Worked Example: Editing a Minibinder Against a MarR Family Regulator

The target is a MarR family winged helix-turn-helix transcriptional regulator from Streptomyces, and the binder is a 76-residue minibinder.

Target sequence: MLKPAGITALQYTALTVLERHDGISAAQLARDSFVTAQSMADMVRALESRGLIRREPNPANRRERLILLAAPGRRLLAEYAEPARALEERMVADLTTEEVDALRHALVGAWQSLS
Starting binder sequence: SSKEAIKTAKTRIAEGAIELNPERKDAIEKFVNDDKNESEVSKVLAKAGEYWAQGREEGLAIAALLLLEIVEELEQ

Every structure and every binding outcome described here is computed from predicted models; nothing was measured.

A48M, E57Y and E69K, and their consequence for complex formation with the target: a large predicted loss. The parent, here the starting design, stays in place. In the parent, binder Glu69 in helix 4 lies against target Thr8, Ala9 and Leu10 and its side chain hydrogen bonds to the backbone of Ala9. Lys69 keeps none of this. Met48 in helix 3 gains firmer contact with target Leu107, and Tyr57 in the loop touches Glu88 only lightly. The lost contacts at 69 plausibly contribute, but the three edits are not separated.

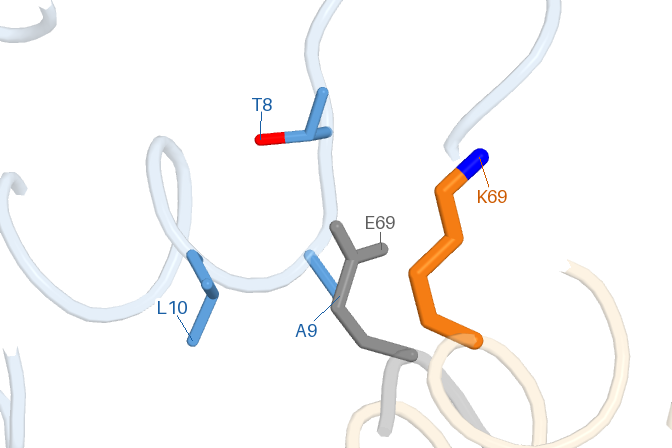
Close-up of E69K with target residues Thr8, Ala9 and Leu10; the old side chain is gray, the new one orange and the target blue. Throughout, dashed lines are the polar contacts of just the one model drawn; the text counts only contacts that most of the models share.

Introduce K43M, V44Y and E58N, and what you get is no predicted shift in binding. The parent is kept. Met43 in helix 3 still rests on target Phe34, as Lys43 did, and Asn58 in the loop still meets Ala84, as Glu58 did. Tyr44 loses the faint contact Val44 had with Phe34. Elsewhere, binder Gln54 gives up its hydrogen bond to target Arg20. The two preserved contacts may be why so little changes, which suggests that a negative charge at 58 is not essential.

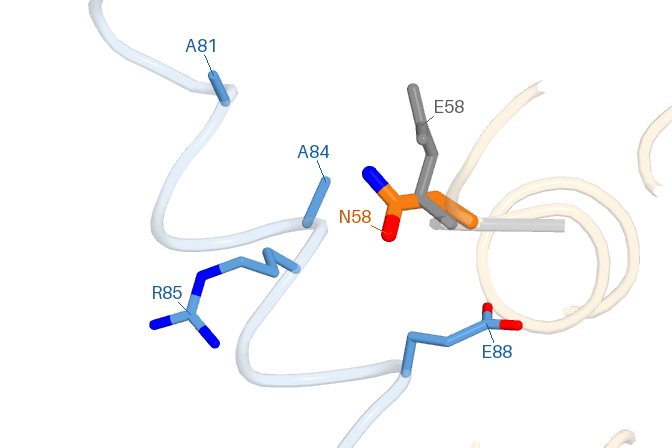
Close-up of E58N with target residues Ala81, Ala84, Arg85 and Glu88.

Record for R12V, G16P and L60K. Predicted outcome: large loss of affinity. The parent stays. In it, binder Arg12 in helix 1 forms a salt bridge with target Asp94, hydrogen bonds to the backbone of Met91 and covers Leu95. Leu60, at the start of helix 4, sits against Glu88 and Met91, and its backbone hydrogen bonds to Glu88. Gly16 lies only loosely near Leu87 and Met91. The mutant is not placed reliably on the target, so its new contacts cannot be read. One likely factor is that valine has no charge to pair with Asp94.

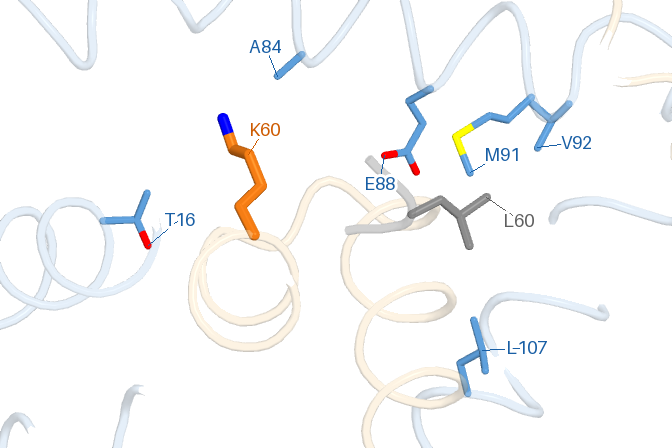
Close-up of L60K, laid onto the earlier design's pose, with target residues Thr16, Ala84, Glu88, Met91, Val92 and Leu107.

The effect of A46L and I62V on binding is predicted to be neutral. The parent is unchanged. Leu46 in helix 3 keeps the contacts Ala46 made with target Trp111 and Leu114 and adds Ala110. Val62 in helix 4, one carbon shorter than isoleucine, now only grazes Tyr12 and Thr13. Elsewhere, binder Glu57 gains a salt bridge with Arg104, while Tyr51 loses its hydrogen bond to Thr16. Gains and losses may roughly cancel.

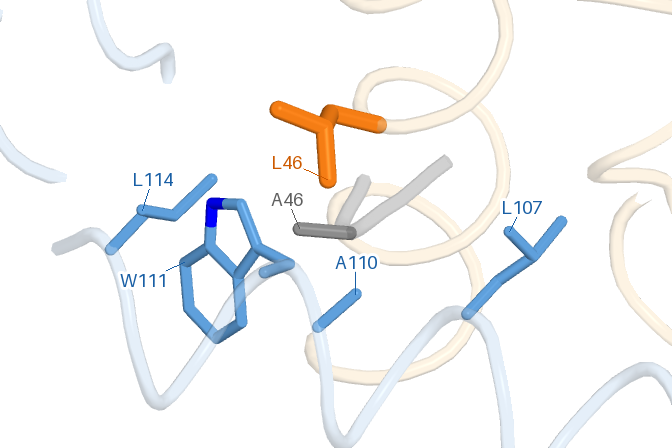
Close-up of A46L with target residues Leu107, Ala110, Trp111 and Leu114.

Entry: S2I, R12H and L60R, binder against the target, predicted to be a large regression from the parent, which is retained. Ser2 had only slight contact with target Ala106. Arg12 held the salt bridge with Asp94, and Leu60 the greasy contact with Met91. Again the mutant has no dependable placement, so nothing can be said about what the new side chains touch. A charged arginine where leucine met Met91 is a plausible problem, though it is not isolated from the other two edits.

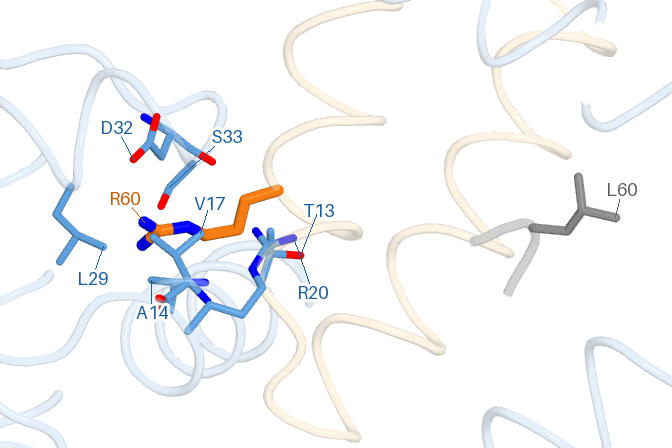
Close-up of L60R, laid onto the earlier design's pose, with target residues Thr13, Ala14, Val17, Arg20, Leu29, Asp32 and Ser33.

Here's the takeaway for V44W, Y51W and E58W: binding is predicted to deteriorate. The parent remains. Trp58 covers more of the target than Glu58 did, reaching Arg85 and Glu88 as well as Ala84. Trp51 in helix 3, however, moves to Thr13 and gives up the hydrogen bond Tyr51 made to Thr16. Trp44 finds no lasting partner, and binder Trp52 loses its hydrogen bond to Glu88. The inference is that added aromatic surface does not make up for lost polar contacts.

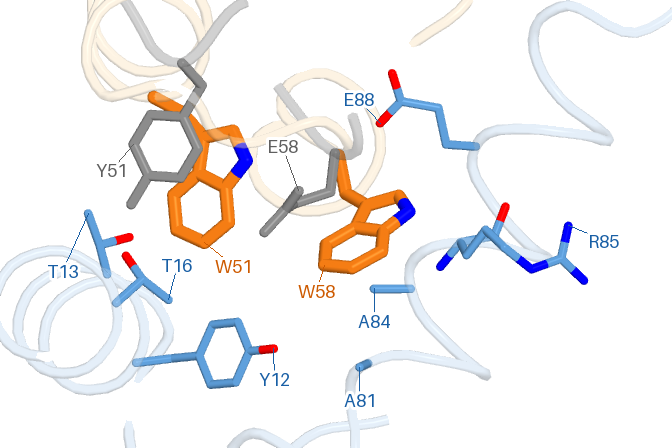
Close-up of Y51W and E58W with target residues Tyr12, Thr13, Thr16, Ala81, Ala84, Arg85 and Glu88.

A53L, L60S and L65I, and their consequence for complex formation with the target: a large predicted loss. The parent stays. In it, Ala53 in helix 3 fits against target Val108 and Trp111, Leu60 against Glu88 and Met91, and Leu65 in helix 4 against Met1 and Leu2. The mutant's position is too uncertain to give new contacts. Serine is smaller and more polar than leucine, so weaker contact with Met91 is one possible cause among three edits.

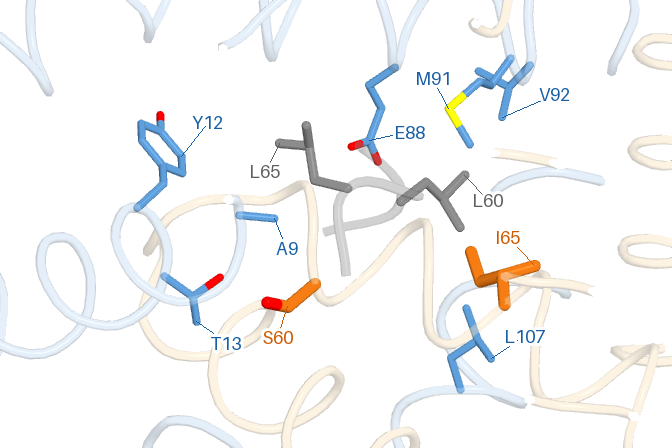
Close-up of L60S and L65I, laid onto the earlier design's pose, with target residues Ala9, Tyr12, Thr13, Glu88, Met91, Val92 and Leu107.

Introduce Y51Q and W52Y, and what you get is a large predicted improvement in binding. Both edits carry forward, and this mutant becomes the parent. Gln51 keeps the hydrogen bond to target Thr16 without the tyrosine ring. Tyr52 keeps the hydrogen bond to Glu88 and the contact with Arg104, and exchanges Leu103 for Leu107. In helix 1, Ile6 now also reaches Leu107, while Ala5 loses its firm contacts with Ala102 and Leu103. Smaller side chains that keep their polar partners may suit this surface better, but the edits came together and the contacts alone do not account for so large a gain.

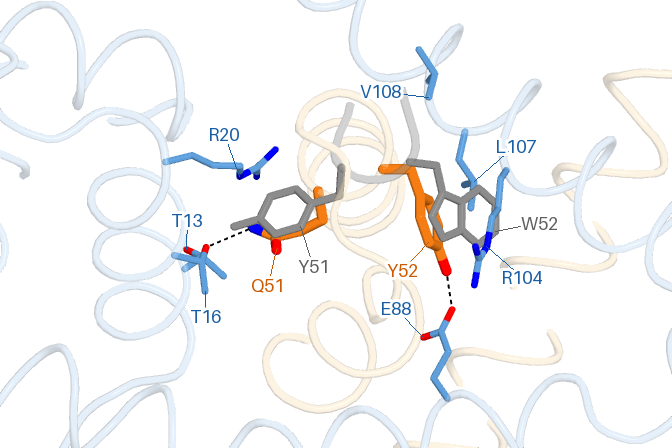
Close-up of W52Y and Y51Q with target residues Thr13, Thr16, Arg20, Glu88, Arg104, Leu107 and Val108.

Record for E50Y, Y52N and R56H. Predicted outcome: large loss of affinity. The new parent stays. In it, Glu50 in helix 3 touches target Trp111 and Asp32, although both it and Asp32 are negative. Tyr52 bonds to Glu88 and lies on Arg104 and Leu107, and Arg56 in the loop forms a salt bridge with the target's Glu19. The mutant cannot be placed with confidence. Asparagine lacks the aromatic ring that covered Leu107, which may be part of the cost.

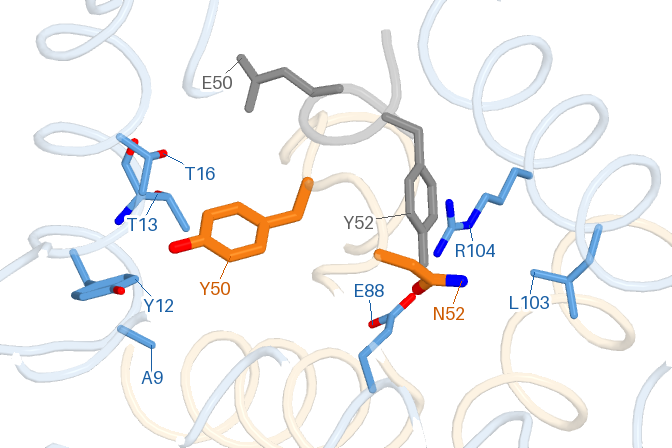
Close-up of E50Y and Y52N, laid onto the earlier design's pose, with target residues Ala9, Tyr12, Thr13, Thr16, Glu88, Leu103 and Arg104.

The effect of I6L, K47A and G49S on binding is predicted to be neutral. The parent is kept. Leu6 in helix 1 shifts from target Ala106 and Leu107 to Ala110 and Trp111. Ala47 in helix 3 loses the hydrogen bond Lys47 made to the backbone of Asp32 and keeps only a trace of contact with Phe34. Ser49 gains a hydrogen bond to the backbone of Leu107. That new bond may offset the one lost at 47.

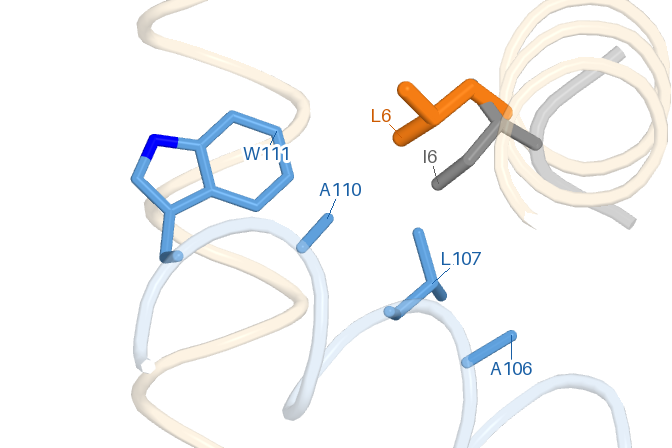
Close-up of I6L with target residues Ala106, Leu107, Ala110 and Trp111.

Entry: A46V and G55S, binder against the target, predicted to be a large regression from the parent, which remains. Ala46 touches target Phe34, Trp111 and Leu114, while Gly55 in the loop only skims Arg20. The mutant has no trustworthy placement, and the parent's contacts do not explain the size of the loss. Bulk at 46 is not a sufficient reason, since the larger leucine was tolerated there in the earlier parent.

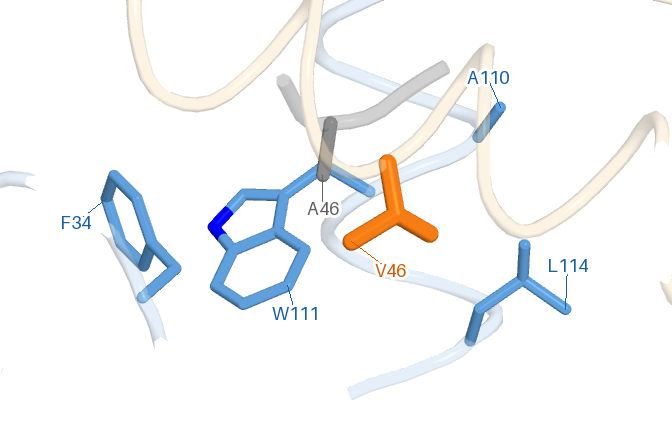
Close-up of A46V with target residues Phe34, Ala110, Trp111 and Leu114.

Here's the takeaway for L45W, R56Q and A64V: binding is predicted to deteriorate. The parent stays. Trp45 in helix 3 extends from target Leu107 to Ala110 and Leu114, and Val64 in helix 4 adds Leu87 to the existing contact with Met91. Gln56, by contrast, loses the salt bridge to the target's Glu19. Losing that charge pair is a plausible cost that the wider greasy contact does not repay.

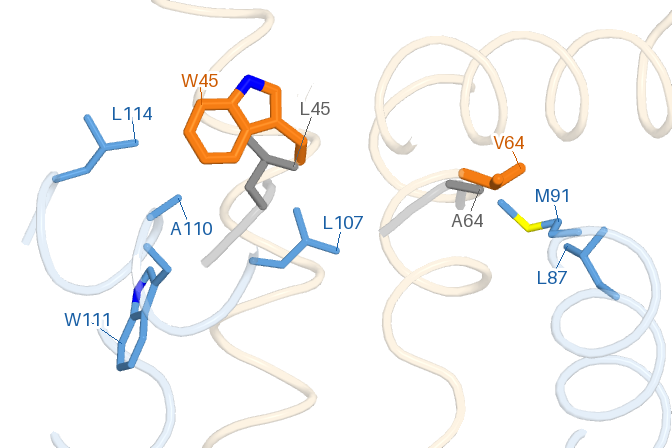
Close-up of L45W and A64V with target residues Leu87, Met91, Leu107, Ala110, Trp111 and Leu114.

K43R, L45Y and A61P, and their consequence for complex formation with the target: a predicted loss. The parent is unchanged. Arg43 touches target Leu114 as faintly as Lys43 did, and Tyr45 keeps only light contact with Leu107. Pro61 in helix 4 still covers Ala84, Leu87 and Glu88 and adds Met91, but the backbone hydrogen bond from residue 61 to Glu88 disappears. Proline's ring restricts backbone hydrogen bonding, so this loss may matter.

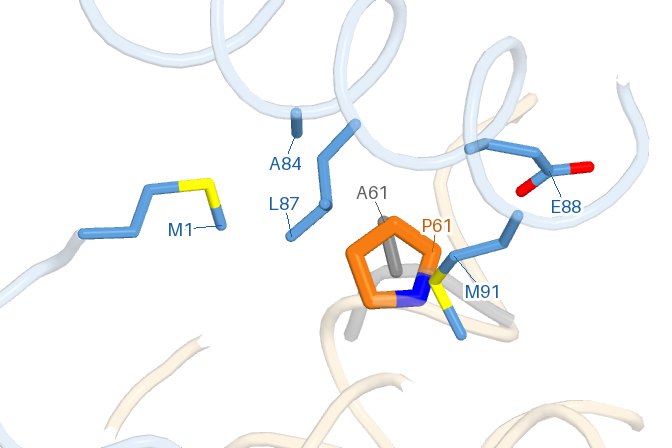
Close-up of A61P with target residues Met1, Ala84, Leu87, Glu88 and Met91.

Introduce A5L, R12K and E50Q, and what you get is a predicted improvement in binding. All three edits carry forward, and this mutant is the new parent. Leu5 in helix 1 makes firm contact with target Ala102, Leu103 and Ala106, where Ala5 made only slight contact. Lys12 keeps the salt bridge with Asp94, the hydrogen bond to the backbone of Met91 and the contact with Leu95. Gln50 still meets Trp111 and now hydrogen bonds to the backbone of Asp32. Removing a negative charge beside Asp32 probably helps, though the edits' shares are unknown.

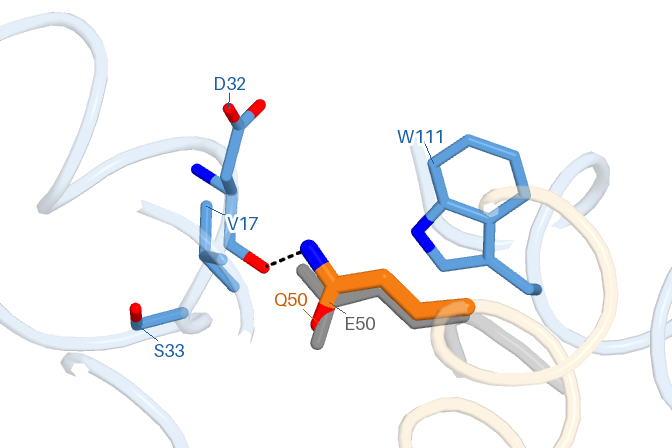
Close-up of E50Q with target residues Val17, Asp32, Ser33 and Trp111.

Record for L20A, L60R and E69T. Predicted outcome: large loss of affinity. The parent stays. Ala20 in helix 1 loses Leu20's contact with target Met1 and Leu87. Thr69 loses the hydrogen bonds Glu69 made to the backbone of Ala9 and Leu10. Arg60 keeps its neighbors and even gains a salt bridge with Glu88, but sits near the like-charged Arg104. The inference is that one new salt bridge does not replace the contacts lost at 20 and 69.

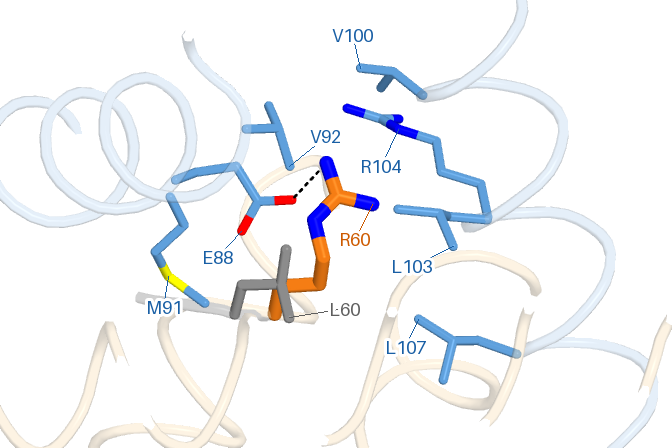
Close-up of L60R with target residues Glu88, Met91, Val92, Val100, Leu103, Arg104 and Leu107.

The effect of S2R and E58R on binding is predicted to be strongly detrimental. The parent remains. Arg2 in helix 1 gains contact with target Ala106, and Arg58 still meets Ala84. Binder Glu72 also gains a salt bridge with Lys3. Against this, Gln51 loses its hydrogen bond to Thr16, and Gln54 its contact with Arg20. These losses fit the direction of the result but do not clearly explain its size.

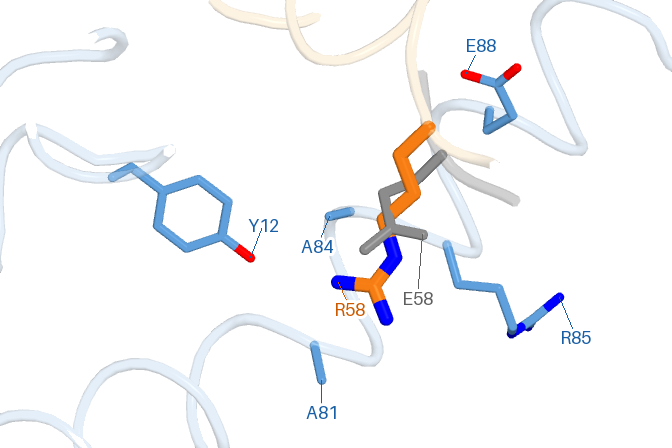
Close-up of E58R with target residues Tyr12, Ala81, Ala84, Arg85 and Glu88.

Entry: E58R, L65M and E69D, binder against the target, predicted to be a regression from the parent, which is kept. Arg58 meets target Ala84 and Arg85, and Met65 holds the same contacts with Met1 and Leu2 as Leu65. Asp69 keeps the hydrogen bond to the backbone of Ala9 but loses the one to Leu10, along with its contact with Thr8. Aspartate has the same charge as glutamate but is shorter, so reduced reach is a likely contributor.

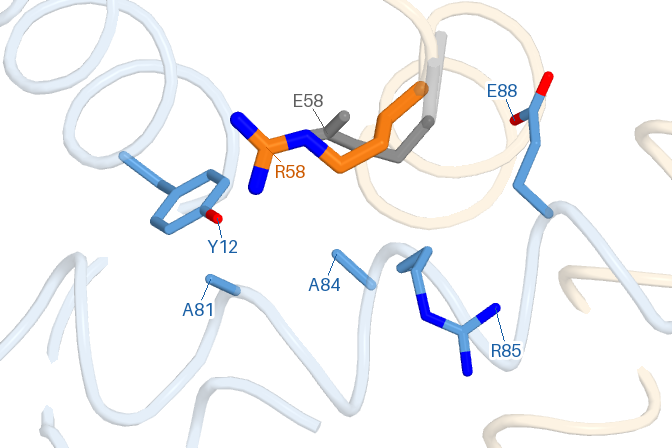
Close-up of E58R with target residues Tyr12, Ala81, Ala84, Arg85 and Glu88.

Here's the takeaway for E58R and L66I: binding is predicted to deteriorate. The parent stays. Ile66 in helix 4 keeps target Leu10 but loses Ala9. Arg58 again touches Ala84 and Arg85, and Gln54 loses its contacts with Arg20 and His21. Setting a positive side chain against Arg85 is a plausible penalty, though L66I may share the blame.

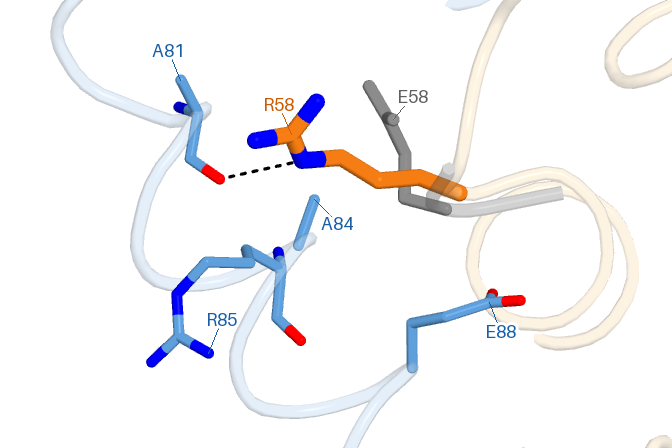
Close-up of E58R with target residues Ala81, Ala84, Arg85 and Glu88.

The best design overall is therefore the mutant that carries Y51Q and W52Y together with A5L, R12K and E50Q. It is predicted to bind far better than the starting design.

Final binder sequence: SSKELIKTAKTKIAEGAIELNPERKDAIEKFVNDDKNESEVSKVLAKAGQQYAQGREEGLAIAALLLLEIVEELEQ

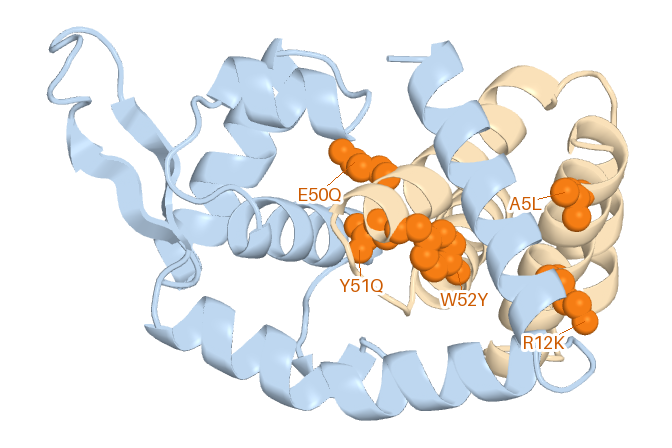
The whole final complex, with the target pale blue, the binder pale orange and the side chains that differ from the start shown as orange spheres.

What does this target want from a binder? On helix 1, the predictions favor greasy side chains at 5, 6 and 20, facing target Ala102, Leu103, Ala106 and Leu107 at one end and Met1 and Leu87 at the other. Position 12 needs a positive charge for Asp94: lysine serves, while both mutants with valine or histidine there fare much worse, always alongside other edits.

On helix 3, the favored set is a neutral polar glutamine at 50 beside Asp32, glutamine at 51 for Thr16, and tyrosine at 52 to combine a hydrogen bond to Glu88 with contact on Leu107. Arginine at 56, in the loop that follows, pairs with the target's Glu19, and both mutants that replace it decline.

On helix 4, leucine at 60 is the most consistent signal. Lysine, arginine and serine there all accompany large predicted losses, though never as single edits. Glutamate at 69 looks best for reaching the backbone of Ala9 and Leu10; lysine, threonine and the shorter aspartate all appear in declining mutants.

The predictions advise against arginine at 58, near Arg85, and against proline at 61, again with the doubt that comes from combined edits. Some positions look more forgiving: methionine at 43, leucine at 6 or 46, and valine at 62 all appear in mutants that hold steady. The broader lesson is that extra contact is not enough. The favored edits keep or add polar partners, avoid like charges and fill greasy spots with greasy side chains.